The surface covered by the binder was a patch of strands, loops and helices on a flavin reductase family protein from an unclassified Campylobacter. The binder was a 122-residue nanobody. All structures and binding effects described here were computed, and none was measured.

Target sequence: MIREVELAKAYRMVNTGPTCLISAKFDGIENAMSASWVCALDYDKISVVVDSGAFTRSLIEKSGYFAVSIPCVKQANLVMKLGFVSRHQNATKMQDVRLFYQEGFDAPLVSDCIAWLVCKVLTNKQNQSEFDLFIGKIVGAWADVRAFEDGRWKFDECKEELRSLHYVAGGEFYTLGKRINVKI

Starting nanobody: QVQLAESGGGLVQAGGSLRLSCAASGRTSDLEVMGWFRQAPGKERDFVAGISWSGSFIYYADSVKGRFTITRDNYKNTLYLQMDSLKPEDTAVYYCKGVLGFIGRPRGYDVWGQGTLVTVSS

Here is the predicted structure of the unmutated complex.
């Protein structure tokens, strides 16, 4: 069950360093790619690195928006596909990738993920040209309440297949371990 | 750097088999994922199969599932594509691809071989 997430708490989705899917749309053309260099920059801002050669980059630049979808363990093969296969070399890359939209937002979200953000690009030409760095303000957030609710991940309370992915290299991922609560 | 060289292409009858090889040389320890792509005359280059360095991830295009098998020998730094039950539509130049820095920063460092021609006659 997908529910809206309070924007002031949405940055917490990426604090754990999950591998993400970055998606965008412009002029009816949609694409998604895998990225692990996605970070909270402030309570309402996300940074993401998107290579100058990525197909998705032009869609982000032209639309002024990007979406962040957080995949789960069941989607590990999709993450590998979207990271390895470029739409530049496979015109039908997106044919079997299910996308959906939330009311009021024209940025595509990847289905069956556990959390989603839509971000409006805060354009900075120097960051984008020198570092391939995009900063976006969070303007929409949603999550599957089995995995994320009340501003917190619930991975120890759901099936392991709903845990986020944390890419290492060479097709290897970790999932998060047990939650620890520190007392004052 | 990394260089890739394909071999094993040729002419084969429909229903036949071929095995392609891709020898990697240079800084091959940095290759995280390798794969095969193909380009038919007048068409764009299409994905065929990919395999991670560990071998734990293998992905095939729908058009080749069950007929093609990708393997990787990390000791010999060689990628293989076993192509069985070949069809005329498999006719293409087959390219080997290697990727450094797969999901972190999607960098522009993709390494391609020069290609090997596979022709499947009816």

Numbering runs sequentially along each chain, without an antibody scheme, and every mutation belongs to the binder. At the start, the binder's CDR1 lay against target F84 and Y167, CDR2 against the helix bearing N77, M80 and K81, and CDR3 across W37, D51 and D132. Each step modified the baseline, the best design up to that point.

The first step combined F57I and G108L, which I read as a predicted loss for binding. Binder F57 had rested on target N77 and M80, while G108 had no lasting contact. The variant could not be placed reliably, so neither mutation could be singled out, and both were dropped.

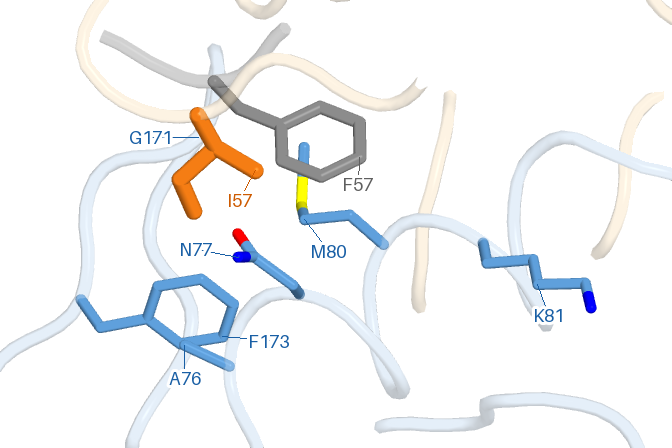
F57I near target N77, M80 and K81, with the old side chain gray, the new one orange and target residues blue. Dashes in these pictures mark polar contacts in a single prediction; the text counts only contacts that most of the models share.

According to the prediction, the variant with E32D, S56M, Y59P and G108P bound worse than the baseline. Binder E32 had hydrogen-bonded to target Y167, and Y59 to target K81, whereas S56 and G108 contributed little contact. A shorter acid and a proline might have broken those bonds, but the modelled complex was too uncertain to tell.

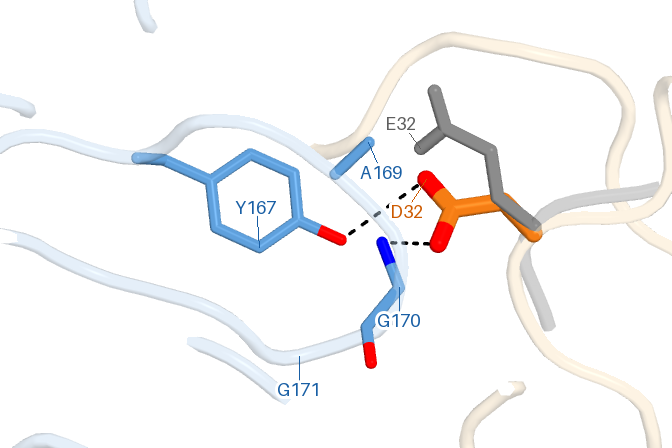
E32D beside target Y167, A169 and G170.

For F57R, F102L, G104I and R105K together, we expected much weaker binding than the baseline's. Binder F57 had leaned on the target helix and R105 had formed salt bridges with target D51 and D132; the other two had no stable partners. Again no dependable binding geometry emerged to explain the loss.

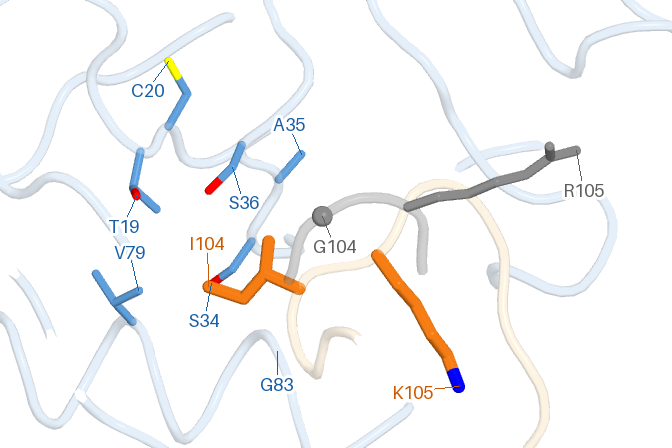
G104I and R105K, overlaid on the earlier design's pose, with target S34, A35 and S36.

Set against the baseline, F57P with Y59Q, F102L and G108L was predicted to be worse. This removed both CDR2 rings that lay on the target helix, a plausible cost, although the variant's position remained unresolved. The starting design was still the baseline.

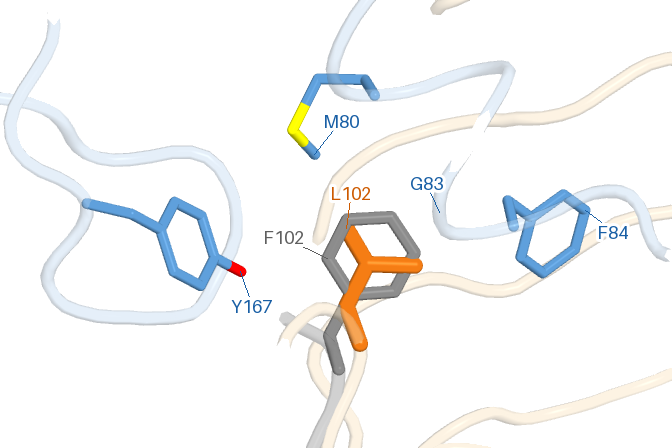
F102L near target M80, G83, F84 and Y167.

As I read the prediction, W53Q with F102L was a non-event for binding. Binder residue 53 only grazed target G170 in either form. L102, unlike the phenylalanine, settled against target M80, G83, F84 and Y167, but binder R105 lost its salt bridge to target D51. Gains and losses may have cancelled, and the pair was not kept.

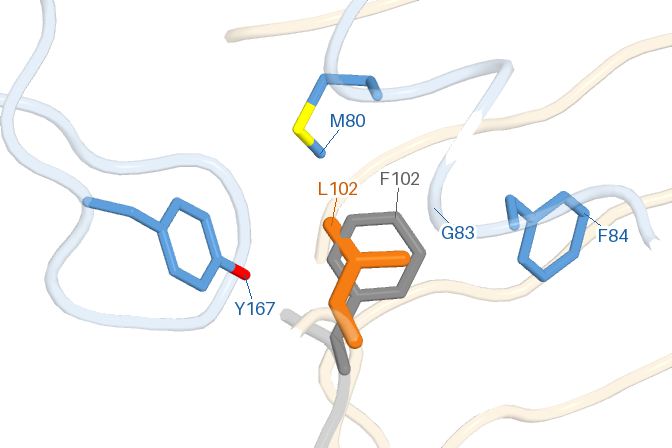
F102L with target M80, G83, F84 and Y167 around it.

The S54T and G104V variant was predicted to bind about as well as the baseline. Binder T54 gave up the serine's hydrogen bond to the backbone of target G170, while V104 found a new contact on target W37. This looked like an even trade, and the baseline stood.

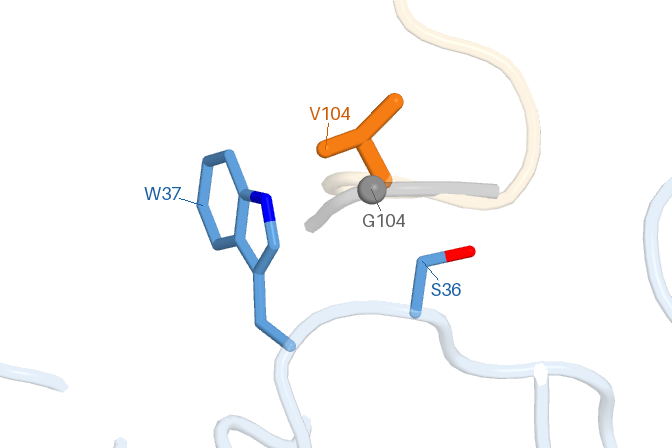
G104V beside target S36 and W37.

With F102L, I103F, R105K and R107S, we expected stronger binding than the baseline's. L102 took up the hydrophobic site seen earlier. Where I103 had touched target S34, M80 and Y167, F103 also reached T19, V79, F173 and their neighbours, and formed a backbone hydrogen bond with S36. K105 kept the salt bridge to target D132 and lay along W37 and V49. S107 hydrogen-bonded to target D51 and G53, where the arginine had merely brushed D51. Fuller packing and new polar bonds probably both helped, and all four mutations entered the baseline.

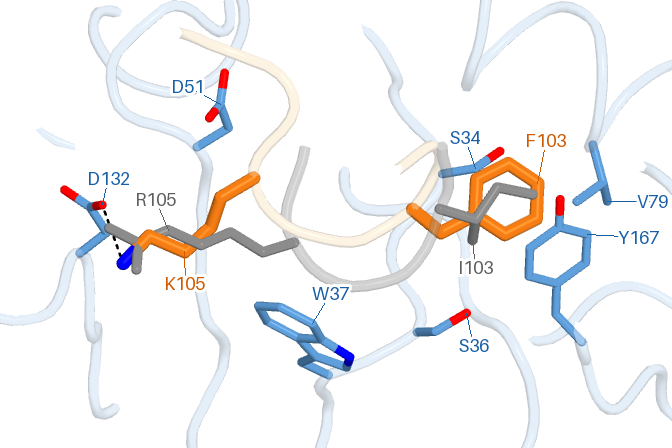
I103F and R105K among target S34, S36, W37, D51, V79, D132 and Y167.

Compared with that new baseline, W53R with K105S came out worse in the prediction. Binder residue 53 stayed peripheral, but S105 retained only target W37, losing V49 and the D132 salt bridge. A short, neutral serine could supply neither lysine's reach nor its charge, which likely mattered. The pair was discarded.

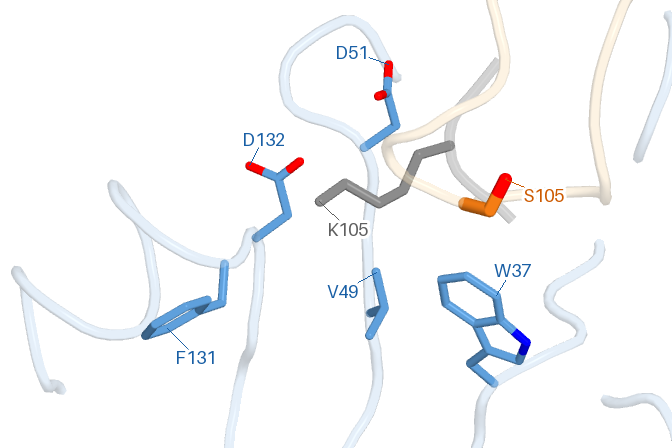
K105S near target W37, V49 and D132.

I took F103T with S107A as a large predicted loss. Binder T103 held on to the target S36 backbone and Y167 but shed the rest of the ring's packing. A107, lacking a hydroxyl, no longer hydrogen-bonded to target D51 or G53. CDR3 had loosened in two places, so the blame could not be divided, and neither mutation was kept.

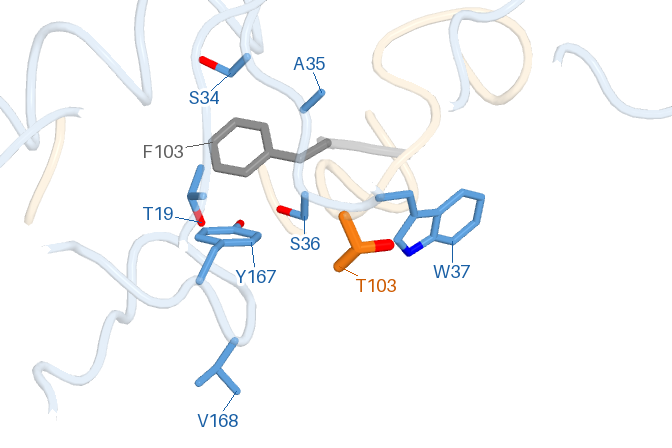
F103T beside target S34, S36 and Y167.

According to the prediction, I58T with P106R bound better than the baseline. Binder residue 58 had no persistent target contact before or after. P106 had simply rested on target D51, whereas R106 bonded to D51 through its backbone and also reached the backbone of target G83. Proline has no amide hydrogen to donate, so replacing it plausibly helped. Binder S107 also gained a bond to target S52, and both mutations were carried forward.

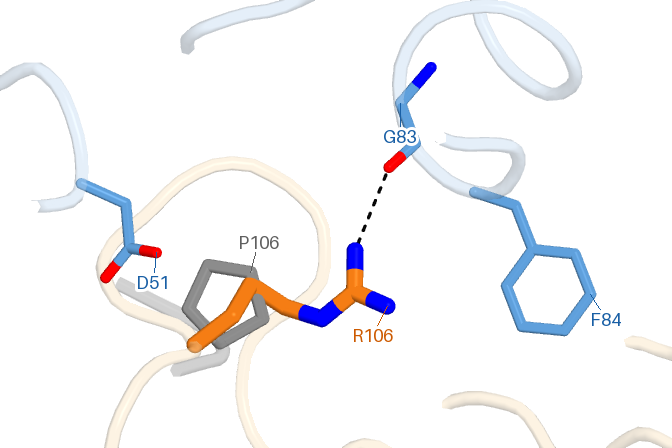
P106R with target D51, G83 and F84.

For F57I with V99A, we expected weaker binding than the baseline's. Binder I57 still met target N77 and M80 but no longer K81, while A99 still touched target F84. The smaller side chains may have seated the nanobody less snugly, since framework F37 and F47 also lost contacts with target Q89. Both mutations were set aside.

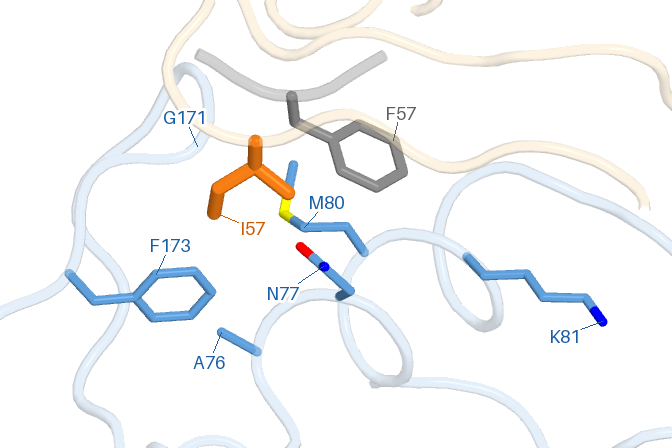
F57I beside target N77, M80 and K81.

Relative to the baseline, S56N with K105E was computed to be worse. Binder residue 56 stayed clear of the target. E105 found hydrogen bonds to the backbone of target S36 and W37 but forfeited the D132 salt bridge, and binder F103 and R106 each lost a backbone bond. An acid seemed poorly suited to the neighbourhood of target D51 and D132, and the baseline remained.

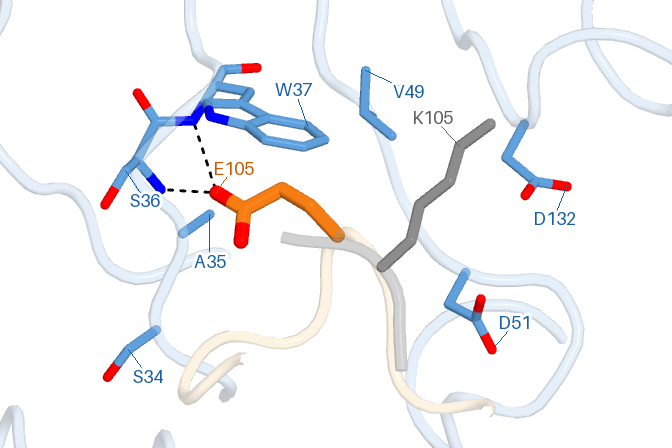
K105E among target S36, W37, D51 and D132.

The way I see it, S52K with F103M was a predicted loss. Binder K52 touched target G171, where the serine had only skimmed M80 and G170. M103 preserved the bond to target S36 but lost T19, A35, G83 and F173. Flexible methionine perhaps filled this pocket less well than the ring, and the pair was dropped.

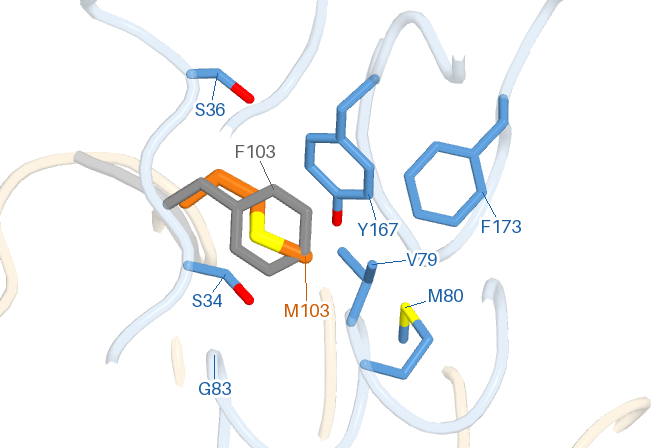
F103M with target V79, M80, Y167 and F173.

The G104F and S107Y variant was predicted to bind worse than the baseline. F104 added packing on target S36, W37 and Y167, which glycine could not offer. However, Y107 lost the serine's bonds to target D51, S52 and G53, and binder R106 lost its own to D51 and G83. The added bulk apparently disturbed this polar network, and neither mutation was retained.

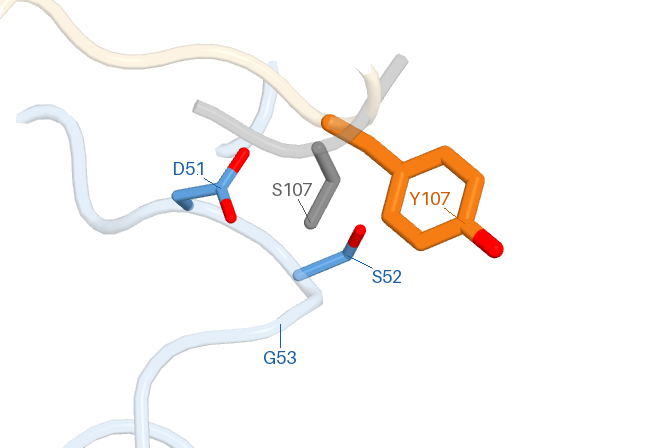
S107Y near target D51, S52 and G53.

For F103G with K105S, we expected far weaker binding than the baseline's. Binder G103 kept only its backbone bond to target S36, and S105 exchanged the lysine's packing and salt bridge for a backbone bond to target D51. The nanobody shifted, and although its R106 picked up target D132, that seemed too little compensation. The baseline was unchanged.

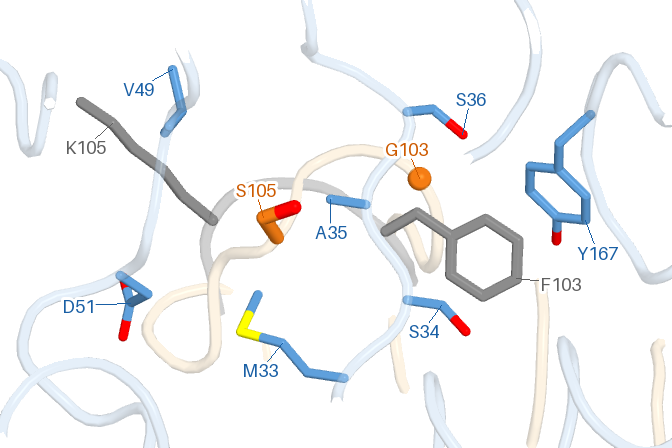
F103G and K105S near target S34, S36, V49 and D51.

Against the baseline, F103Y with R106K was predicted to be far worse. Y103 hydrogen-bonded to the backbone of target V79 but lost the S36 bond and the packing on T19, M80 and F173. K106 kept target D51 but no longer reached G83. The extra hydroxyl may have displaced the ring, though both mutations were suspects and both were discarded.

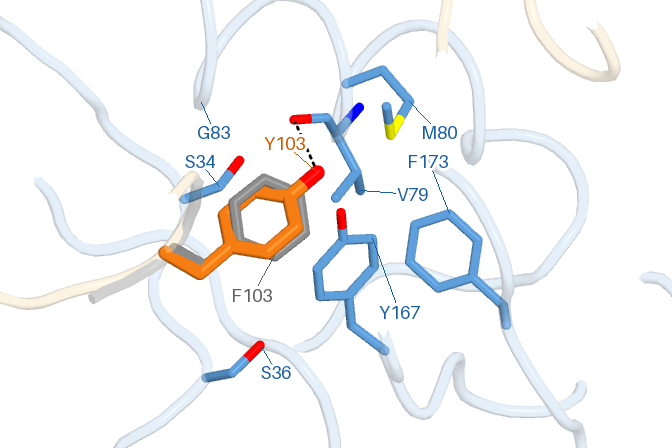
F103Y among target S36, V79, M80 and F173.

I read E32N with W53Q as a predicted loss. Binder N32 traded the glutamate's hydrogen bond to target Y167 for one to the backbone of G170, on which Q53 now rested. Binder L102 also came away from target M80, G83 and F84. New backbone bonds from binder G104 apparently did not make up for this, and the pair was dropped.

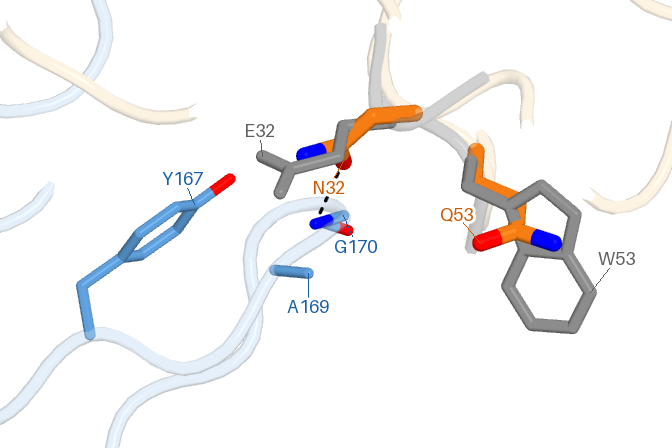
E32N and W53Q beside target Y167, A169 and G170.

According to the prediction, V33N with F103N bound far better than the baseline. Binder N33 kept the valine's contact with target F84 and added hydrogen bonds to Y167 and the backbone of G171. N103 surrendered the ring's broad packing, keeping the target S36 backbone bond and touching W37. Binder W53 gained a backbone bond to target G170, F57 and L100 met target F84, and L102 now touched target F173. A rearranged interface may have made the ring dispensable, but neither asparagine was tested alone. Both were kept.

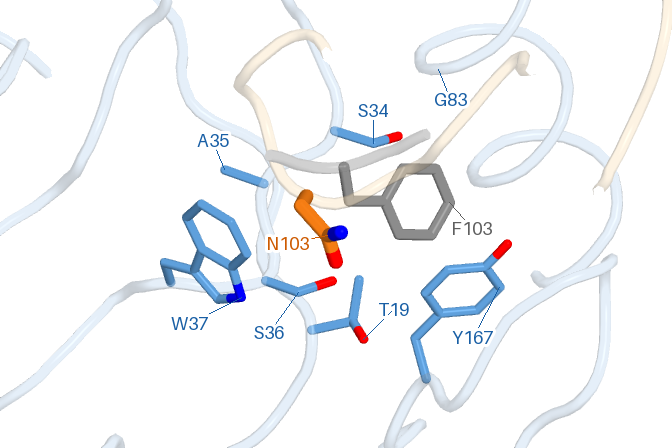
F103N near target S34, S36, W37 and Y167.

This design was the best overall, with a confidently modelled interface and far better predicted binding than the start. It carried V33N, I58T, F102L, I103N, R105K, P106R and R107S.

Final nanobody: QVQLAESGGGLVQAGGSLRLSCAASGRTSDLENMGWFRQAPGKERDFVAGISWSGSFTYYADSVKGRFTITRDNYKNTLYLQMDSLKPEDTAVYYCKGVLGLNGKRSGYDVWGQGTLVTVSS

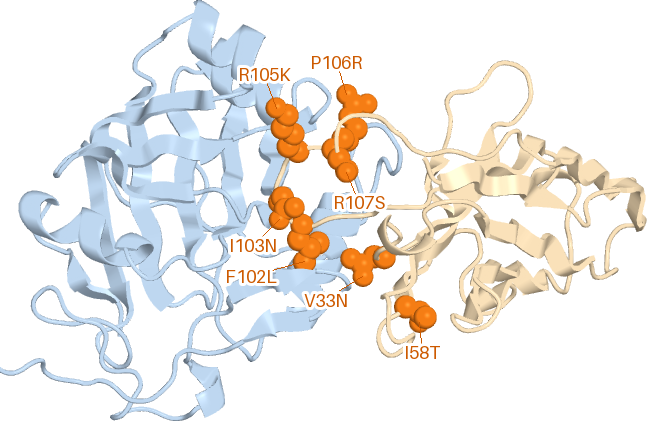
The final complex, with the target pale blue, the binder pale orange and side chains that differ from the start as orange spheres.

For this target, the predictions favored a CDR3 backbone hydrogen-bonded to target S36 and D51, with binder L102 covering target M80, G83, Y167 and F173. They favored a long, positive side chain at binder 105 facing target D132, followed by arginine at 106 and a small serine at 107 near target D51. Binder E32 and N33 supplied polar partners for target Y167 and the G170–G171 backbone, while aromatic F57 and Y59 covered the helix.

Binder 103 depended on its setting: phenylalanine fared better than threonine, methionine, glycine or tyrosine, yet asparagine alongside N33 did best. The predictions disfavored variants with serine or glutamate at binder 105, alanine or tyrosine at 107, or replacements for E32, F57 or Y59. Because the mutations came in groups, each of these preferences remained an inference.